Biochemist: The residue that catches my eye at this site is a tryptophan, on a helix it shares with a phenylalanine. The target is a phosphoribosyltransferase domain-containing protein from a Candidatus Pacearchaeota archaeon, and the binder is a nanobody, numbered sequentially along its chain.

Target: MDFPEEFIRRGQFKLHSGDLSNKLYDVNSMLTNEQWFDFIKVGIPLGDYTYVGIATAGAIIASHFKPYAMVKDKELKGEVLGRYVLIDDVCTTERSLRDAIKIIGRLPEHIFVVVDRRTSKDLGINALFEV

Starting nanobody: QVQLVESGGGLVQAGASLRLSCAASGSINEDDILAAGWYRQAPGKQRELVAAILVKVGRTNYADSVKGRFTISRDRAKNMVYLQMNSLKPEDTAVYYCNFIIFIGKKPEESWGQGTQVTVSS

Folding the sequences together gives this model.
């Protein structure tokens, strides 16, 4: 199944990466729908991990798993003990992921995103949708 | 409209194996199946995920307590999902439920089976 059309915003957008795009994948709106959020949660690797989310959508997703921490405004909120899973909503250039890893100071056991739109795939990422 | 029927449960001794099956009845387009899986519920506990498979990405996901012992698989042509349970332990005792997440209209919908009892004696 492709990413649901109802959460694709079309137009002219400047992404967090700085790149221009005709599409924005609105994961934040998707998370307001209980059925879609429940599906997203099924994709999260389970185990003895700290679940670390990148604000905002990544942090919302991660907060449903314990123990929980977040990266917001280039700061780590909470503690990351042991192995961790890093969670974000949309990955285009891996910059947000790499910045979070640098802030935490070590590699995650798993990386999860809702939408993988990377053109260059240097990190291993678990994704629900590849576009 | 979609009904799920589990089978394969029973009473076994610790160390034994069981294979659970879940059959979906009704007309299901494989392309609309988002995920399939097995959950379990022991008395007095909440239902927990045991194993799932995400159809689009092909990824399996297992609870830590069953990793290396249980294997989820499916038969796409028959709309069936299986749970091979090896090296069973008393703590695996629970009612096991199959679950399909199916895209109907514009939203995912869950379908649940009635459950099959698995009891593991020491």
């Amino acid at each position: 199944m492709d990413f649901p059309e109802e959460f694709i915003r079309r137009g002219q957008f400047k992404l967090h990466s700085g790149d221009l795009s005709n599409k924005l994948y609105d994961v934040n709106s998707m998370l307001t729908n209980e059925q879609w959020f429940d599906f997203i949660k099924v994709g999260i690797p389970l185990g003895d991990y700290t679940y670390v989310g990148i604000a905002t959508a990544g942090a919302i997703i991660a907060s449903h798993f314990k123990p929980y921490a977040m990266v917001k405004d280039k700061e780590l909120k909470g503690e990351v003990l042991g192995r961790y899973v890093l969670i974000d909503d949309v990955c285009t250039t891996e910059r947000s992921l790499r910045d979070a890893i640098k802030i935490i100071g070590r590699l995650p056991e798993h990386i999860f995103v809702v939408v993988d739109r990377r053109t260059s795939k240097d990190l291993g990422i678990n994704a629900l949708f590849e576009v | 409209q979609v009904q799920l029927v589990e089978s394969g449960g029973g009473l076994v001794q610790a160390g034994a194996s069981l294979r659970l099956s879940c059959a979906a009845s009704g007309s299901i387009n494989e392309d609309d199946i988002l995920a399939a899986g097995w959950y379990r519920q022991a008395p007095g506990k909440q239902r927990e995920l045991v194993a799932a498979i995400l159809v689009k990405v092909g990824r399996t996901n297992y609870a830590d307590s069953v990793k290396g012992r249980f294997t989820i698989s499916r038969d796409r042509a028959k709309n069936m999902v299986y749970l091979q349970m090896n090296s069973l332990k008393p703590e695996d005792t629970a009612v096991y439920y199959c679950n399909f997440i199916i895209f109907i209209g514009k939203k995912p919908e869950e379908s649940w089976g009635q459950g099959t009892q698995v009891t593991v004696s020491s």

Structural biologist: That tryptophan is the target's W36, and the phenylalanine is F39. The structures and every shift in binding come from computation, with no measurement to confirm them.

Biochemist: What does L34->S do in the nanobody's CDR1?

Structural biologist: It is predicted to weaken binding sharply. L34 lies against the target's M1 and F39, both nonpolar. The variant has no reliable docked structure, but a small, polar serine probably leaves that surface uncovered.

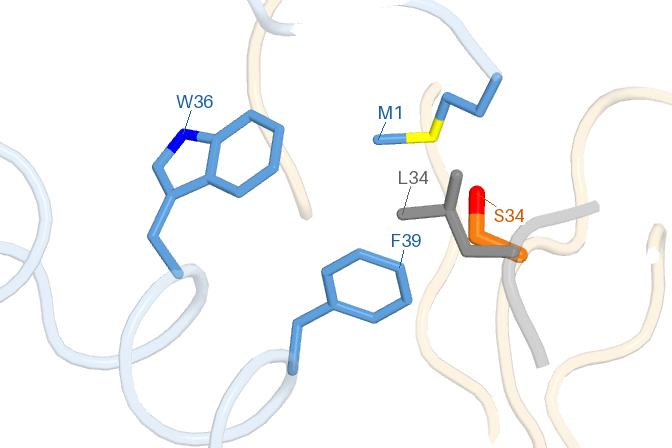
L34->S near the target's M1, W36 and F39, with the old side chain gray, the new one orange and target residues blue. In every panel, a dashed line is a polar contact in that particular model; the text goes by what most predictions agree on, which may be fewer bonds.

Biochemist: And L34->F?

Structural biologist: That is predicted to destabilize the complex severely, and the binder's placement is again uncertain. Phenylalanine is hydrophobic too, so I infer that shape matters beside M1 and F39, where a rigid ring may not fit.

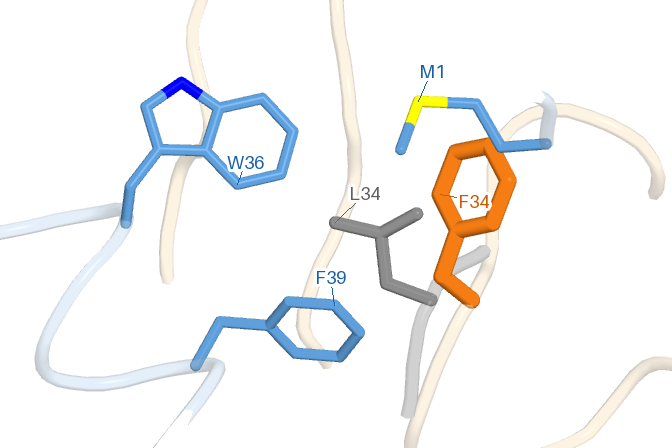
L34->F, overlaid on the earlier design's pose, with the target's M1, W36 and F39.

Biochemist: What about R59->K in CDR2?

Structural biologist: It is predicted to diminish binding. R59 touches the target's N126 and hydrogen-bonds to it. Lysine's contacts cannot be assigned with confidence. It keeps the charge, so the loss may reflect arginine's longer reach and flat, hydrogen-bonding tip.

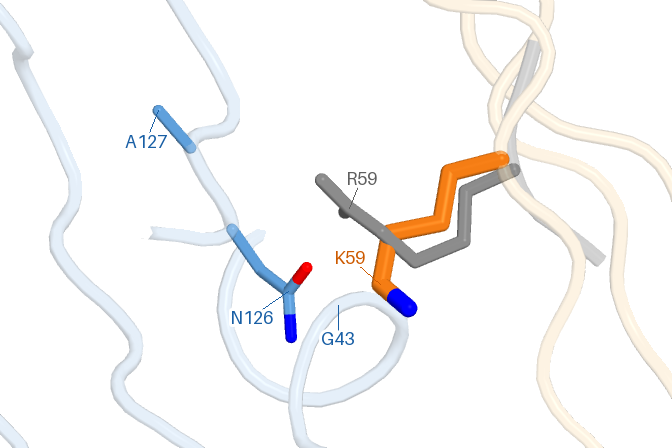
R59->K beside the target's G43, N126 and A127.

Biochemist: How does N61->Q fare, also in CDR2?

Structural biologist: The replacement is predicted to weaken binding. N61 hydrogen-bonds to the backbone of the target's V42, I44 and L46, where the helix gives way to a loop. No trustworthy pose emerges for glutamine, whose extra carbon may carry the same amide past those partners.

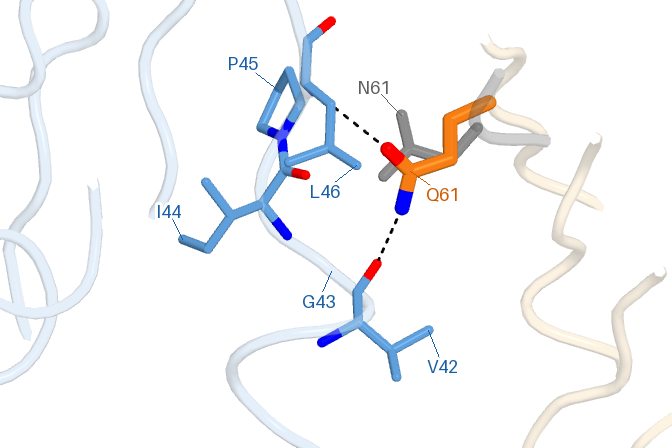
N61->Q with the target's V42 through L46.

Biochemist: And the shorter N61->S?

Structural biologist: It is predicted to diminish binding greatly. The geometry is unresolved, but a lone hydroxyl on a short side chain seems unlikely to span the backbone groups that asparagine reaches.

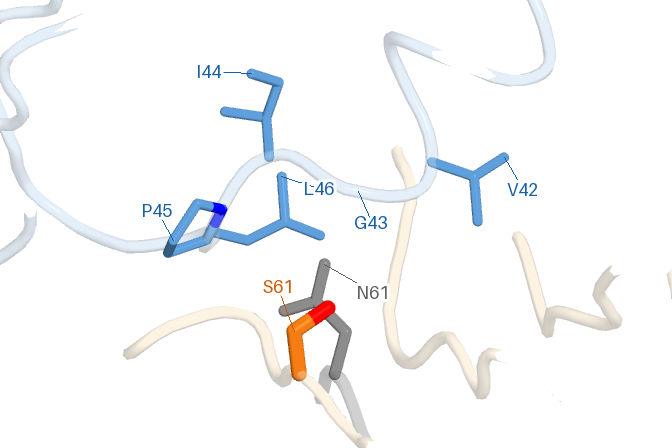
N61->S with the target's V42 through L46.

Biochemist: Back in CDR1, what comes of L34->V?

Structural biologist: This variant is predicted to destabilize the complex badly, and it has no dependable pose. Valine is shorter and branches nearer the backbone, so it may fall short of M1 and F39. Together with serine and phenylalanine, it suggests a spot fitted closely to leucine.

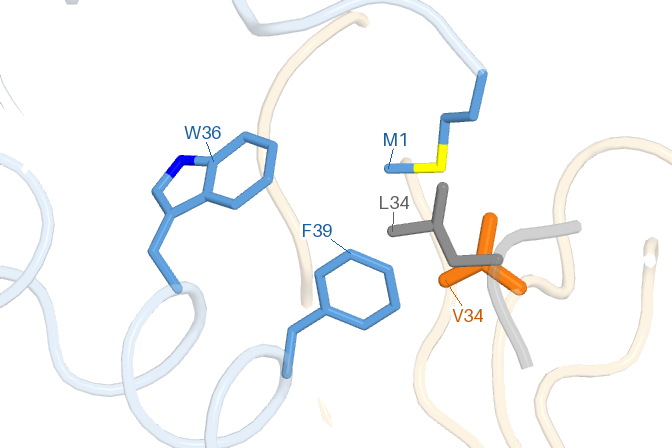
L34->V near the target's M1, W36 and F39.

Biochemist: What happens with L54->A in CDR2?

Structural biologist: It is predicted to weaken binding substantially. L54 rests on the target's L128. The variant cannot be placed reliably, but a methyl group would presumably lose most of that hydrophobic contact.

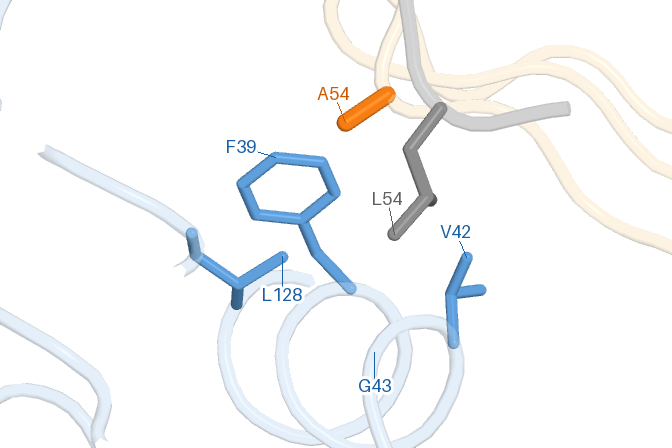
L54->A among the target's F39, V42, G43 and L128.

Biochemist: And L54->P?

Structural biologist: That too is predicted to diminish binding steeply, with the arrangement left in doubt. Proline has little reach toward L128, and its ring could also distort the binder's backbone.

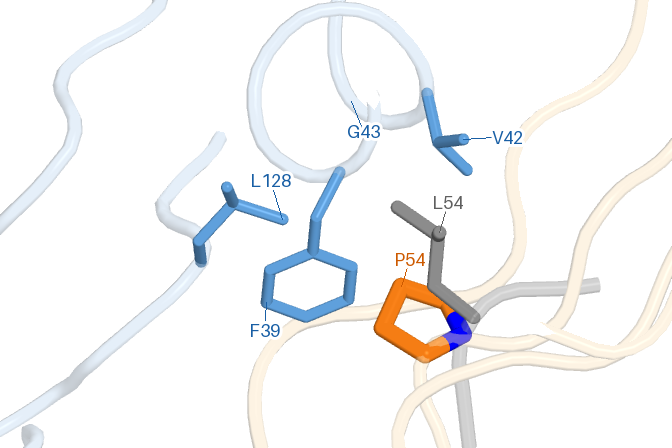
L54->P among the target's F39, V42, G43 and L128.

Biochemist: How about L54->E?

Structural biologist: It is predicted to destabilize the complex, though less than alanine or proline. Without a firm pose I can only infer that glutamate retains some useful bulk while bringing a charge to a nonpolar partner. The working design remains the starting sequence.

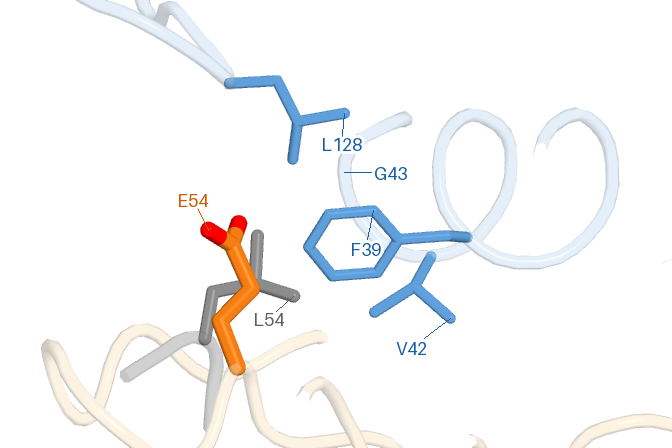
L54->E among the target's F39, V42, G43 and L128.

Biochemist: In CDR3, what does I101->F do?

Structural biologist: It is predicted to strengthen binding. Isoleucine meets only the target's F39, whereas phenylalanine spreads across D38, F39 and V42. The binder's P108 also comes into contact with F39. The broad ring probably covers more of the helix face, and F101 enters the working design.

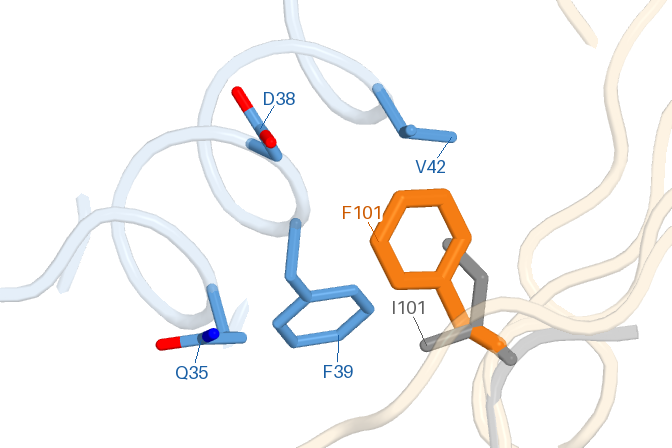
I101->F against the target's Q35, D38, F39 and V42.

Biochemist: With that in place, what of E110->K, also in CDR3?

Structural biologist: Binding is predicted to stay about the same. E110 sits near the target's D38, a like charge, and lysine turns that pairing into a salt bridge. However, the binder's P108 loses touch with F39. The effects may cancel, or the salt bridge may be worth little in competition with water. The working design keeps E110.

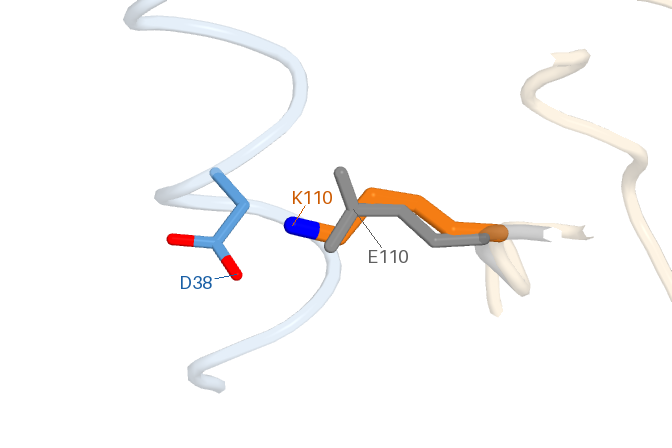
E110->K beside the target's D38.

Biochemist: Returning to CDR2, what about N61->R?

Structural biologist: It is predicted to weaken binding, so N61 stays. Arginine hydrogen-bonds to the backbone of the target's K41, V42 and I44 and leans on V42 and L46, but it lacks asparagine's bond to the L46 backbone. Given glutamine and serine as well, I suspect that asparagine's particular length and geometry count for more than added contact.

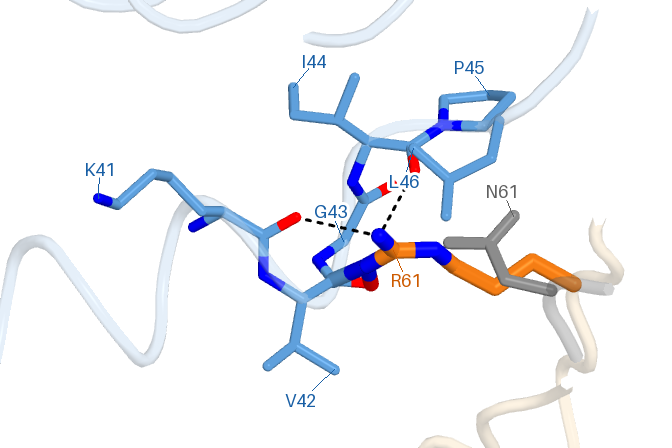
N61->R with the target's K41 through L46.

Biochemist: What does F103->Y do in CDR3?

Structural biologist: It is predicted to boost binding, and it joins F101 in the working design. Both rings lie against the target's M1 and W36, so the contacts do not explain the gain. Tyrosine does keep the aromatic surface while adding a hydroxyl that can meet water or a polar neighbor.

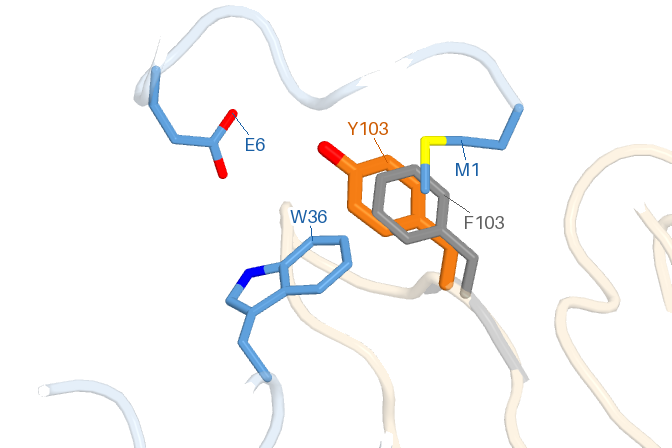
F103->Y near the target's M1, E6 and W36.

Biochemist: And P108->L, farther along that loop?

Structural biologist: This replacement is predicted to stabilize the complex greatly, and it is carried forward. Proline touches the target's Q35, W36 and F39, while leucine touches just Q35 and W36. Elsewhere, the binder's Y103 gains contact with the target's E6, and N61 picks up its hydrogen bond to the L46 backbone again. Leucine may fit W36 better, or removing proline's constraint may let the loop settle. The contacts cannot separate those explanations.

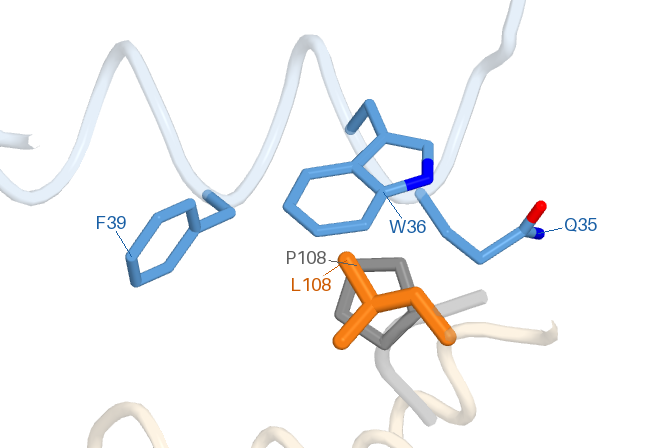
P108->L against the target's Q35, W36 and F39.

Biochemist: What follows from L108->R?

Structural biologist: It is predicted to diminish binding drastically, so leucine stays. The contacts with Q35 and W36 give way to an uncertain pose. Arginine also lacks proline's constraint, so loop freedom alone seems insufficient. The position probably suits a nonpolar side chain of moderate size.

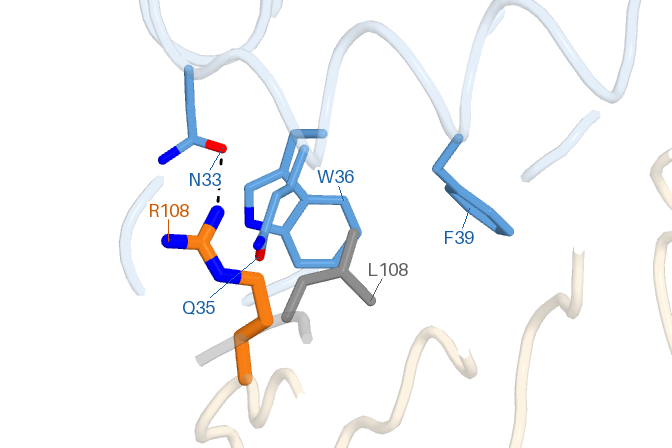
L108->R near the target's N33, Q35, W36 and F39.

Biochemist: And Y103->W?

Structural biologist: It is predicted to leave binding essentially unchanged. In the working design, Y103 now contacts the target's P4, E6 and W36 and hydrogen-bonds to E6. Tryptophan keeps P4 and W36 but trades E6 for D2, while the binder's N61 gains contact with L46. The extra surface may offset the lost hydrogen bond. Y103 is retained.

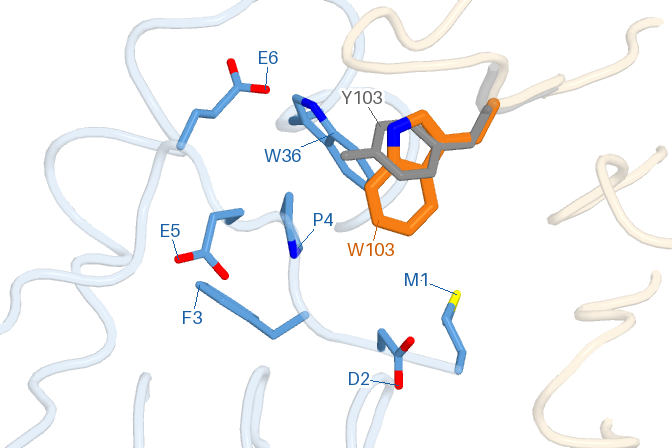
Y103->W with the target's M1 through E6 and W36.

Biochemist: Which design comes out best overall?

Structural biologist: The one carrying I101->F + F103->Y + P108->L, all in CDR3. It is predicted to bind far more strongly than the starting nanobody, and its interface is modelled with confidence.

Final nanobody: QVQLVESGGGLVQAGASLRLSCAASGSINEDDILAAGWYRQAPGKQRELVAAILVKVGRTNYADSVKGRFTISRDRAKNMVYLQMNSLKPEDTAVYYCNFFIYIGKKLEESWGQGTQVTVSS

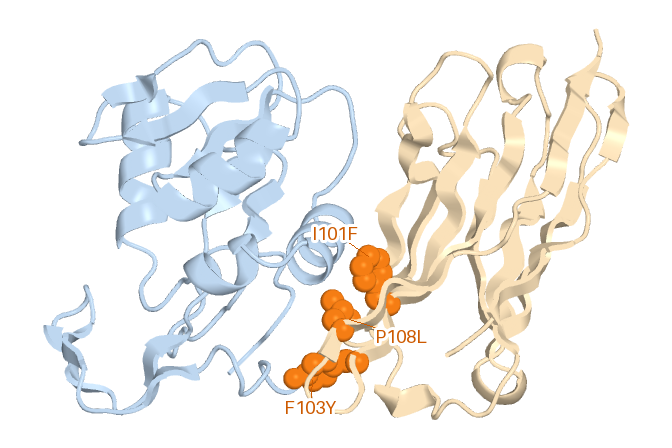
The whole final complex, with the target pale blue, the binder pale orange and the side chains that differ from the start as orange spheres.

Biochemist: So what does this target want from a binder?

Structural biologist: The predictions favor well-fitted nonpolar cover for the helix bearing W36 and F39. On the binder, that means leucine at 34 against the target's M1, W36 and F39, phenylalanine at 101 across D38, F39 and V42, and leucine at 108 beside Q35 and W36. Position 103 suits tyrosine or, about equally, tryptophan. Leucine at 54 covers the target's V42, G43 and L128.

Among the polar positions, they favor asparagine at binder position 61 for the backbone of the target's V42, I44 and L46, and arginine at 59 beside N126. They argue against shrinking or enlarging the binder's L34, shortening L54, placing the tested charges at 54 or 108, and treating glutamine or lysine as safe stand-ins for N61 or R59. A salt bridge to the target's D38 brings no predicted gain, so shape and fit appear to matter more here than that charge pairing.